# Shaping a minibinder for the putative regulator cbdbA43

A phenylalanine on a loop marks this site on the putative regulatory protein cbdbA43 from Dehalococcoides mccartyi, alongside several arginines and lysines. All structures and outcomes here are computed, not measured, and real binding may differ.

Target sequence: MFIELVHIGFGNILAMNRVIAISPPSSAPIKRIIQESRTKGFLIDMTNGRKTKAVIFTDSGHIVLAALAPETITGRLSISRGGAVKPELVDDKLEL

Starting binder, 94 residues: SQQARMFIRQAKKMEKNYDEFKKVLKKSDNKKDAKEFLKNMRKFIRSVKKLKKIKDKKEQEKQLDKTDKILDKMDKLSAGNEYALYILEEASAQ

Each variant is built on the best design so far, called the reference, and compared with it.

## Asparagine in place of Met6

Binder Met6 rests against target Phe10 and Asn48. Does binding survive asparagine here intact?

Yes, and it is predicted to improve slightly, so this becomes the reference. Asn6 still touches Phe10 and hydrogen-bonds to the Asn48 backbone, suggesting that a polar group suits this loop.

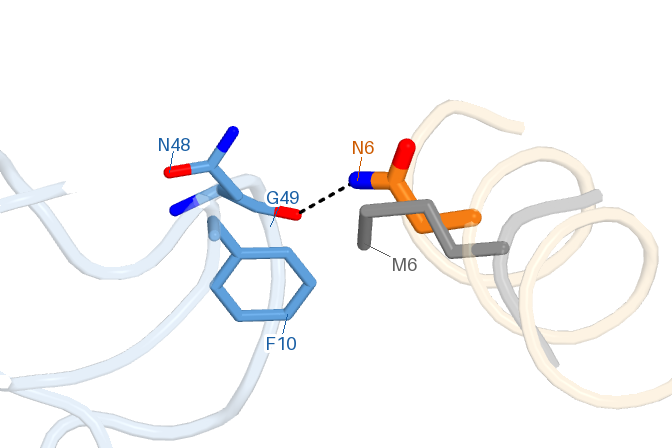
Asparagine (orange) in place of Met6 (gray), with target Phe10, Asn48 and Gly49 (blue). Only one of the repeated predictions is pictured each time, with dashes for its possible hydrogen bonds; the text follows the consensus of the predictions, so the two can differ.

## Tyrosine in place of Lys27

Binder Lys27 has no lasting target contact. Would a tyrosine variant outcompete the reference?

Plausibly not; the predictions look evenly matched, and the reference stays. Tyr27 reaches target Leu89, perhaps offsetting a lost salt bridge between binder Asp75 and target Arg76.

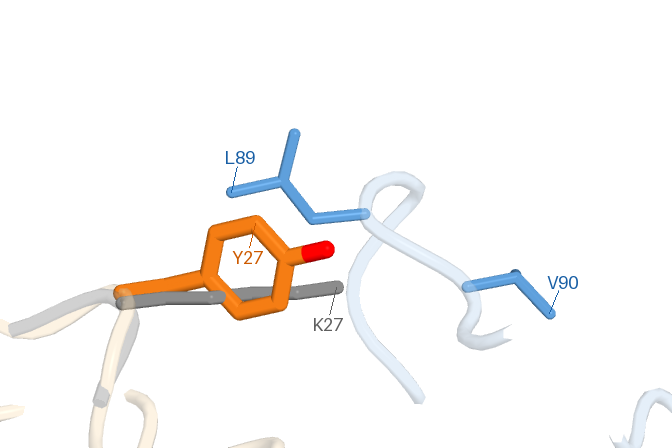
Tyrosine in place of Lys27, overlaid near target Leu89 and Val90.

## Threonine in place of Gln2

Binder Gln2 touches target Asn48 and hydrogen-bonds to the Gly49 backbone. Is threonine bad news for binding?

No, the prediction is neither good nor bad, and Gln2 stays. Thr2 only grazes Asn48, so the hydrogen bond seems dispensable.

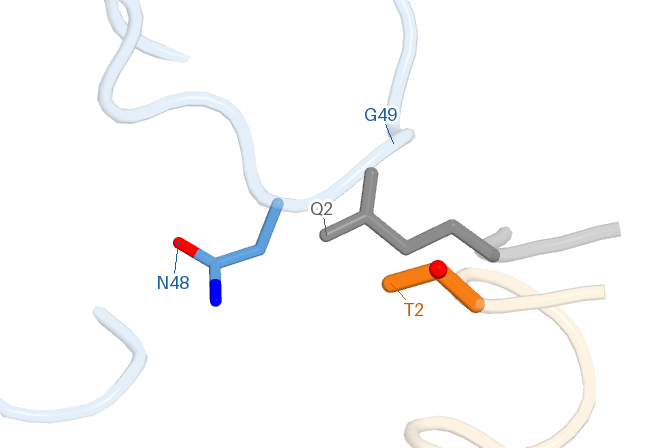
Threonine in place of Gln2, with target Asn48 and Gly49.

## Isoleucine in place of Tyr86

Binder Tyr86 lies against target Lys86 and Pro87. Does binding survive isoleucine?

Yes, it is predicted intact, and the reference stands. Ile86 meets target Pro87 and Leu89, apparently an even trade of packing.

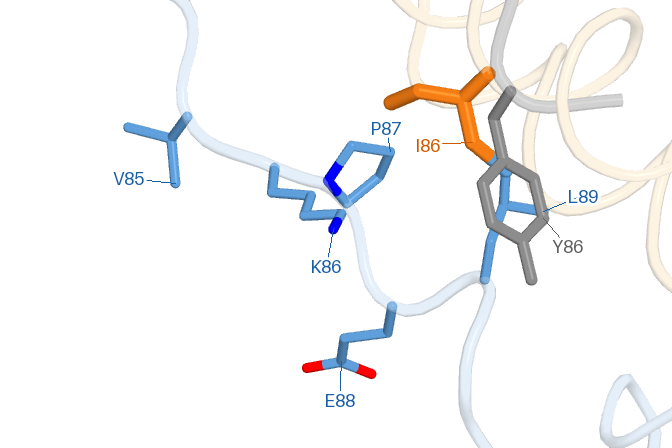
Isoleucine in place of Tyr86, with target Lys86, Pro87 and Leu89.

## Isoleucine, aspartate, glutamate and proline in place of Gln2, Ser28, Asp65 and Glu82

Binder Gln2 contacts target Asn48 and Gly49. Binder Ser28 has no regular partner, while Asp65 and Glu82 graze target Lys51 and Ile79, respectively. Would this variant outcompete the reference?

No, it is predicted to lose. Glu65 forms a salt bridge with Lys51, but Ile2 cannot keep the Gly49 hydrogen bond, and binder Asp75 loses its bridge to target Arg76. No single mutation can be blamed.

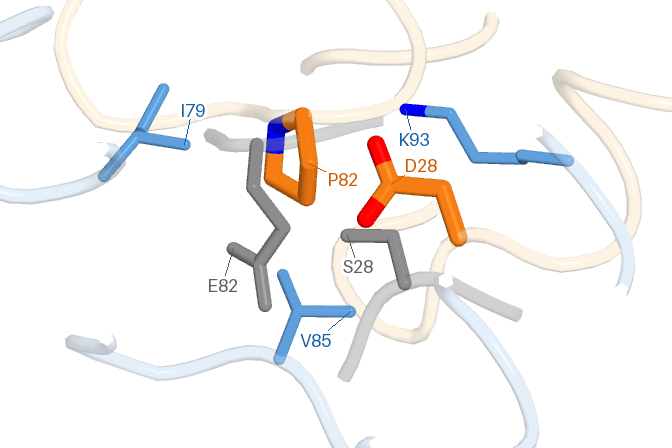
Proline and aspartate in place of Glu82 and Ser28, with target Ile79, Val85 and Lys93.

## Glutamate, methionine, tyrosine and proline in place of Gln2, Asn6, Glu20 and Glu82

Binder Gln2 and Asn6 hydrogen-bond to the target's Asn48–Gly49 backbone, while binder Glu20 and Glu82 touch little or nothing. Is this combination bad news?

Yes, predicted binding weakens. The binder shifts and Tyr20 engages the target's tail around Val90, which apparently does not make up for losses that include both hydrogen bonds.

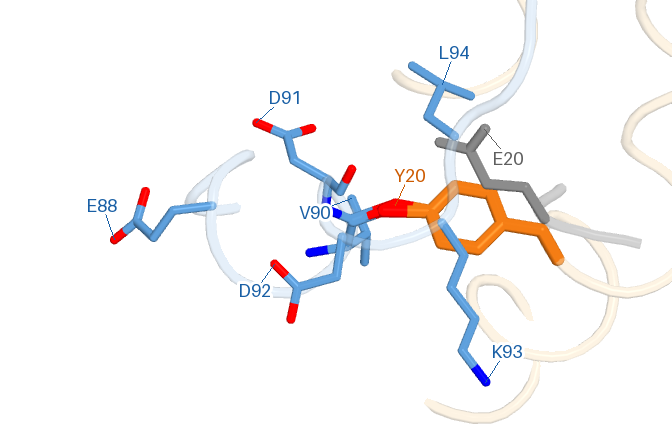
Tyrosine in place of Glu20, with target Val90, Asp91, Lys93 and Leu94.

## Alanine, glutamate, isoleucine and methionine in place of Lys27, Ser78, Tyr86 and Ser92

Binder Ser78 and Ser92 hydrogen-bond to target Arg76 and Phe10, respectively. Binder Tyr86 touches the target's tail, and Lys27 is free. Does binding survive these mutations intact?

No, it is predicted to weaken greatly. The variant cannot be placed reliably, so contacts offer no explanation, though Ile86 alone is tolerated.

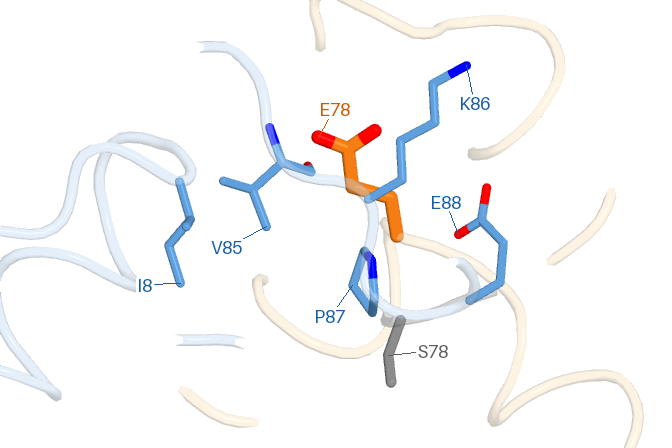
Glutamate in place of Ser78, overlaid near target Ile8 and Val85 through Glu88.

## Tryptophan in place of Leu71

Binder Leu71 leans on target Arg50. Would a tryptophan variant outcompete the reference?

No, it is expected to lose. Trp71 still touches Arg50, but binder Phe7 no longer does, and binder Ser92 loses its hydrogen bond. The large ring may crowd its neighbours.

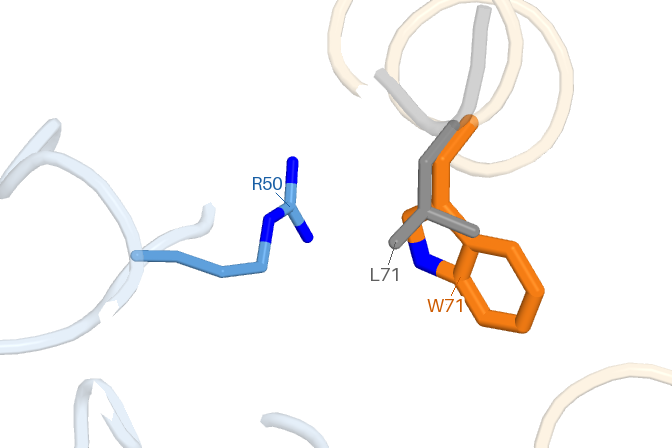
Tryptophan in place of Leu71, with target Arg50.

## Glutamate, glutamate, proline and asparagine in place of Gln2, Asp75, Glu82 and Leu85

Binder Asp75 bridges target Arg50 and Arg76, and binder Leu85 covers target Arg76 and Ile79. Gln2 meets the target's Asn48 loop, and Glu82 brushes Ile79. Are these mutations bad news?

Yes, modelled binding is weaker. The binder shifts, Glu75 bridges only Arg50, and Asn85 leaves Ile79. Lost charge pairing and nonpolar packing may both contribute.

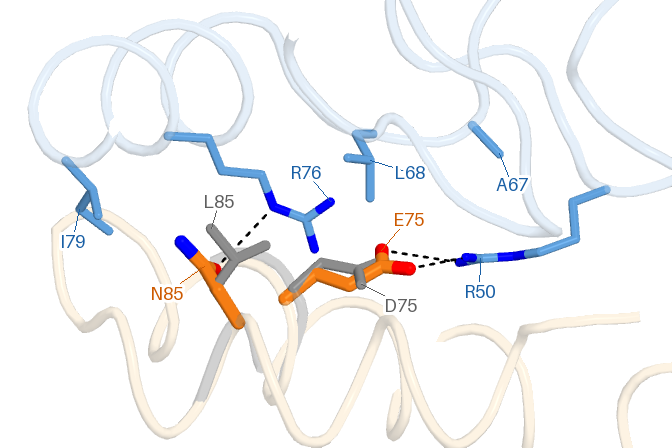
Glutamate and asparagine in place of Asp75 and Leu85, overlaid near target Arg50, Arg76 and Ile79.

## Glutamine in place of Asn6

Binder Asn6 touches target Phe10 and bonds to the Asn48 backbone. Does binding survive a longer amide?

Yes, it is predicted intact, and Asn6 stays. Gln6 also touches Phe10 and hydrogen-bonds to Asn48, so either amide seems to serve.

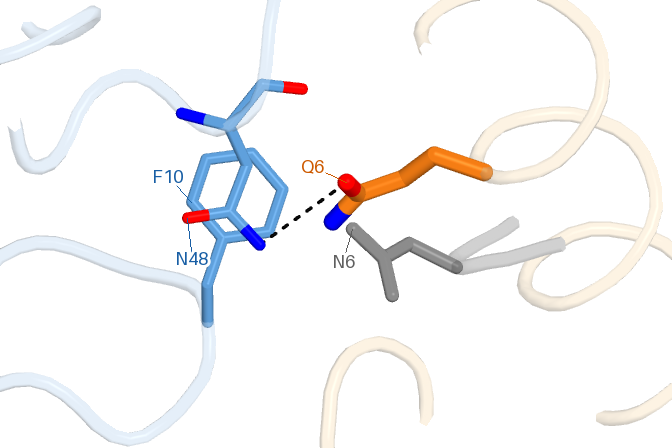
Glutamine in place of Asn6, with target Phe10 and Asn48.

## Proline in place of Glu82

Binder Glu82 skims target Ile79. Would a variant with proline alone outcompete the reference?

No, it is predicted to lose. Pro82 makes only glancing contacts, and binder Asn6 parts from target Phe10. Proline may subtly alter how this reference sits, though the contacts leave the cause unclear.

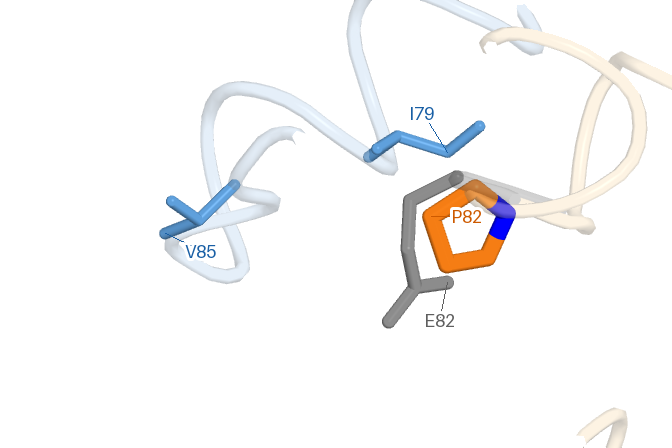
Proline in place of Glu82, with target Ile79 and Val85.

## Valine in place of Asn81

Binder Asn81, in the loop between helices 3 and 4, just reaches target Ile79. Is valine bad news?

Yes, predicted binding is far worse, and no dependable pose emerges. Asparagine readily adopts turn geometries that branched nonpolar residues disfavor, so the loop's shape may suffer.

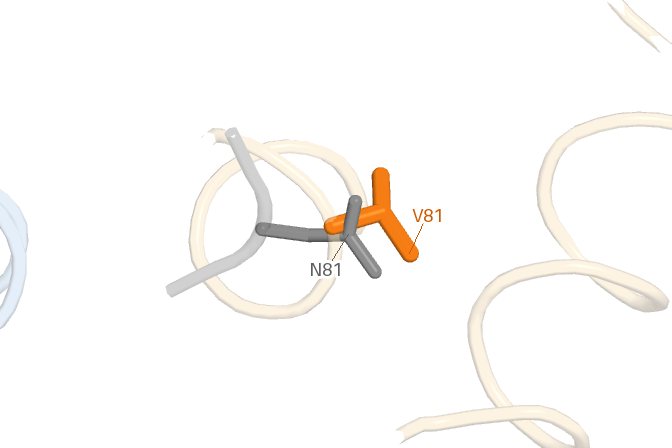
Valine in place of Asn81, overlaid, with no target residue close enough to draw.

## Glutamine in place of Ser92

Binder Ser92 touches target Phe10 and hydrogen-bonds to its backbone. Does binding survive glutamine intact?

Yes, and it is predicted to improve, giving a new reference. Gln92 makes the same contacts, so they do not explain the gain; its longer reach may allow better geometry.

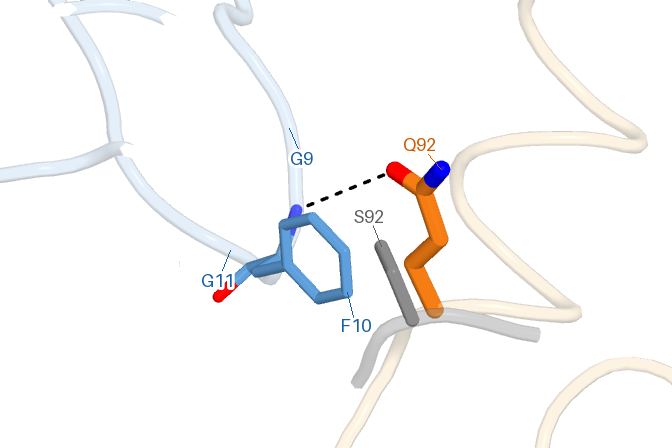
Glutamine in place of Ser92, with target Gly9, Phe10 and Gly11.

## Isoleucine, methionine, alanine and lysine in place of Gln2, Gln3, Gln10 and Glu20

Binder Gln2 and Gln3 line the target's Asn48–Arg50 loop. Binder Gln10 touches target Phe10, and Glu20 has no lasting partner. Would this variant outcompete the reference?

Yes, by a wide predicted margin, and it becomes the reference. Ile2 and Met3 lie along the same loop, and the binder shifts, bringing its Phe7 and Leu71 onto Phe10 while its Asn6 loses the Asn48 hydrogen bond. Small Ala10 may make room for this nonpolar cluster, but no mutation can be credited alone.

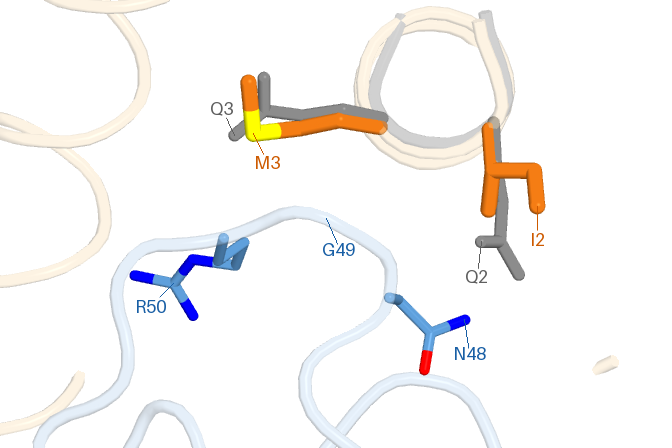
Methionine and isoleucine in place of Gln3 and Gln2, overlaid near target Asn48, Gly49 and Arg50.

## Aspartate, proline, serine and asparagine in place of Asn6, Glu82, Ala93 and Gln94

Binder Asn6 and Gln94 contact target Phe10, Glu82 grazes target Ile79 and Ala84, and Ala93 is free. Is this set bad news?

No, predicted binding hardly changes, and the reference stays. Asp6 hydrogen-bonds to target Asn48 and Pro82 rests on Ile79, while Asn94 leaves Phe10. Gains and losses may cancel, and proline's cost seems to depend on context.

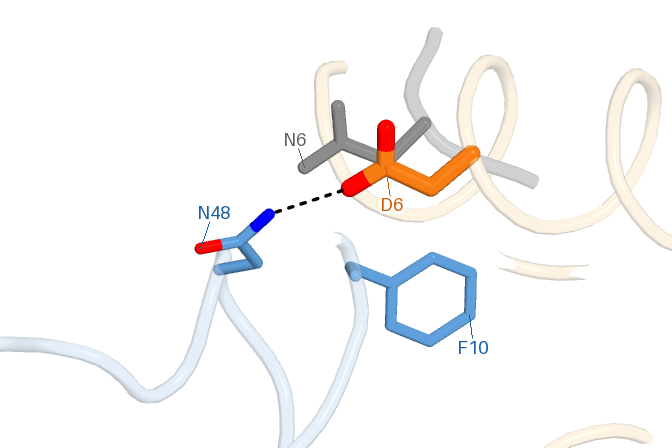
Aspartate in place of Asn6, with target Phe10 and Asn48.

## Leucine in place of Lys22

Binder Lys22 makes no persistent target contact. Does binding survive leucine?

Yes, it is predicted intact, and the reference holds. Leu22 only brushes target Leu96, probably too peripheral to matter.

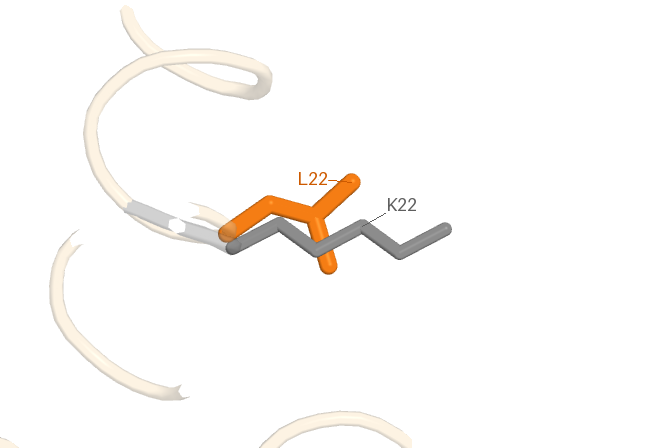
Leucine in place of Lys22, overlaid, with no target residue close enough to draw.

## Leucine, histidine, glutamate and leucine in place of Ile2, Met3, Asp75 and Asn81

Binder Ile2 and Met3 line the target's Asn48–Arg50 loop, Asp75 bridges target Arg50 and Arg76, and Asn81 skims target Ile79. Would this variant outcompete the reference?

No, it is predicted to lose heavily. Glu75 drops the Arg76 bridge, and binder Gln92 loses its hydrogen bond. The Tyr27 variant loses that bridge without net cost, so a nonpolar residue at loop position 81 is also a suspect.

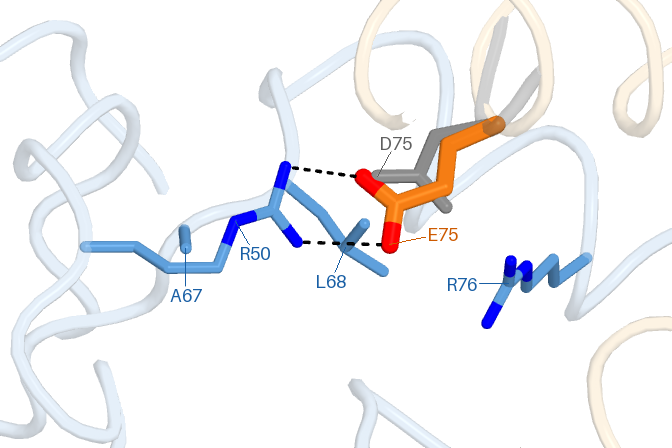
Glutamate in place of Asp75, overlaid near target Arg50, Leu68 and Arg76.

## What the target wants

The best design, predicted to bind far better than the start, carries the mutations Ile2, Met3, Asn6, Ala10, Lys20 and Gln92.

Final sequence: SIMARNFIRAAKKMEKNYDKFKKVLKKSDNKKDAKEFLKNMRKFIRSVKKLKKIKDKKEQEKQLDKTDKILDKMDKLSAGNEYALYILEEAQAQ

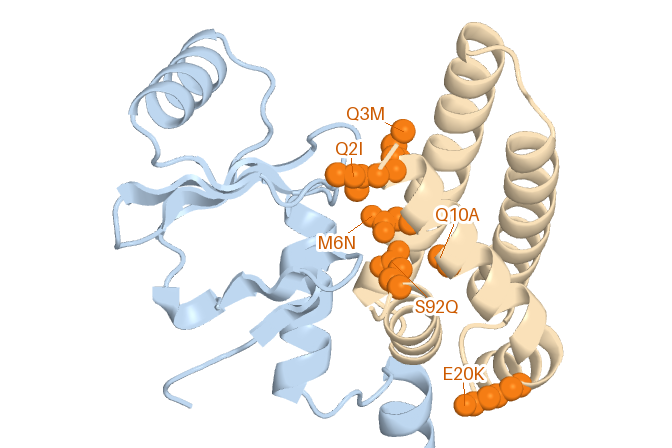
The final complex, with the target pale blue, the binder pale orange and the mutated side chains as orange spheres.

The predictions favor surrounding target Phe10 with the binder's nonpolar Phe7 and Leu71, while glutamines at 92 and 94 hydrogen-bond to its backbone. An amide suits binder position 6. Nonpolar Ile2 and Met3, small Ala10 and Lys20 are supported only as a group.

The target's basic residues take acidic partners: binder Asp68 pairs with Arg50, Asp72 with Lys53, and Asp75 with both Arg50 and Arg76. Binder Ser78 hydrogen-bonds to target Arg76, and binder Leu85 covers that arginine and target Ile79.

In the binder, the predictions disfavor tryptophan at 71, valine at 81 and, in most settings, proline at 82. Glutamate at 75 and leucine at 81 also look risky, although both appear only alongside other mutations.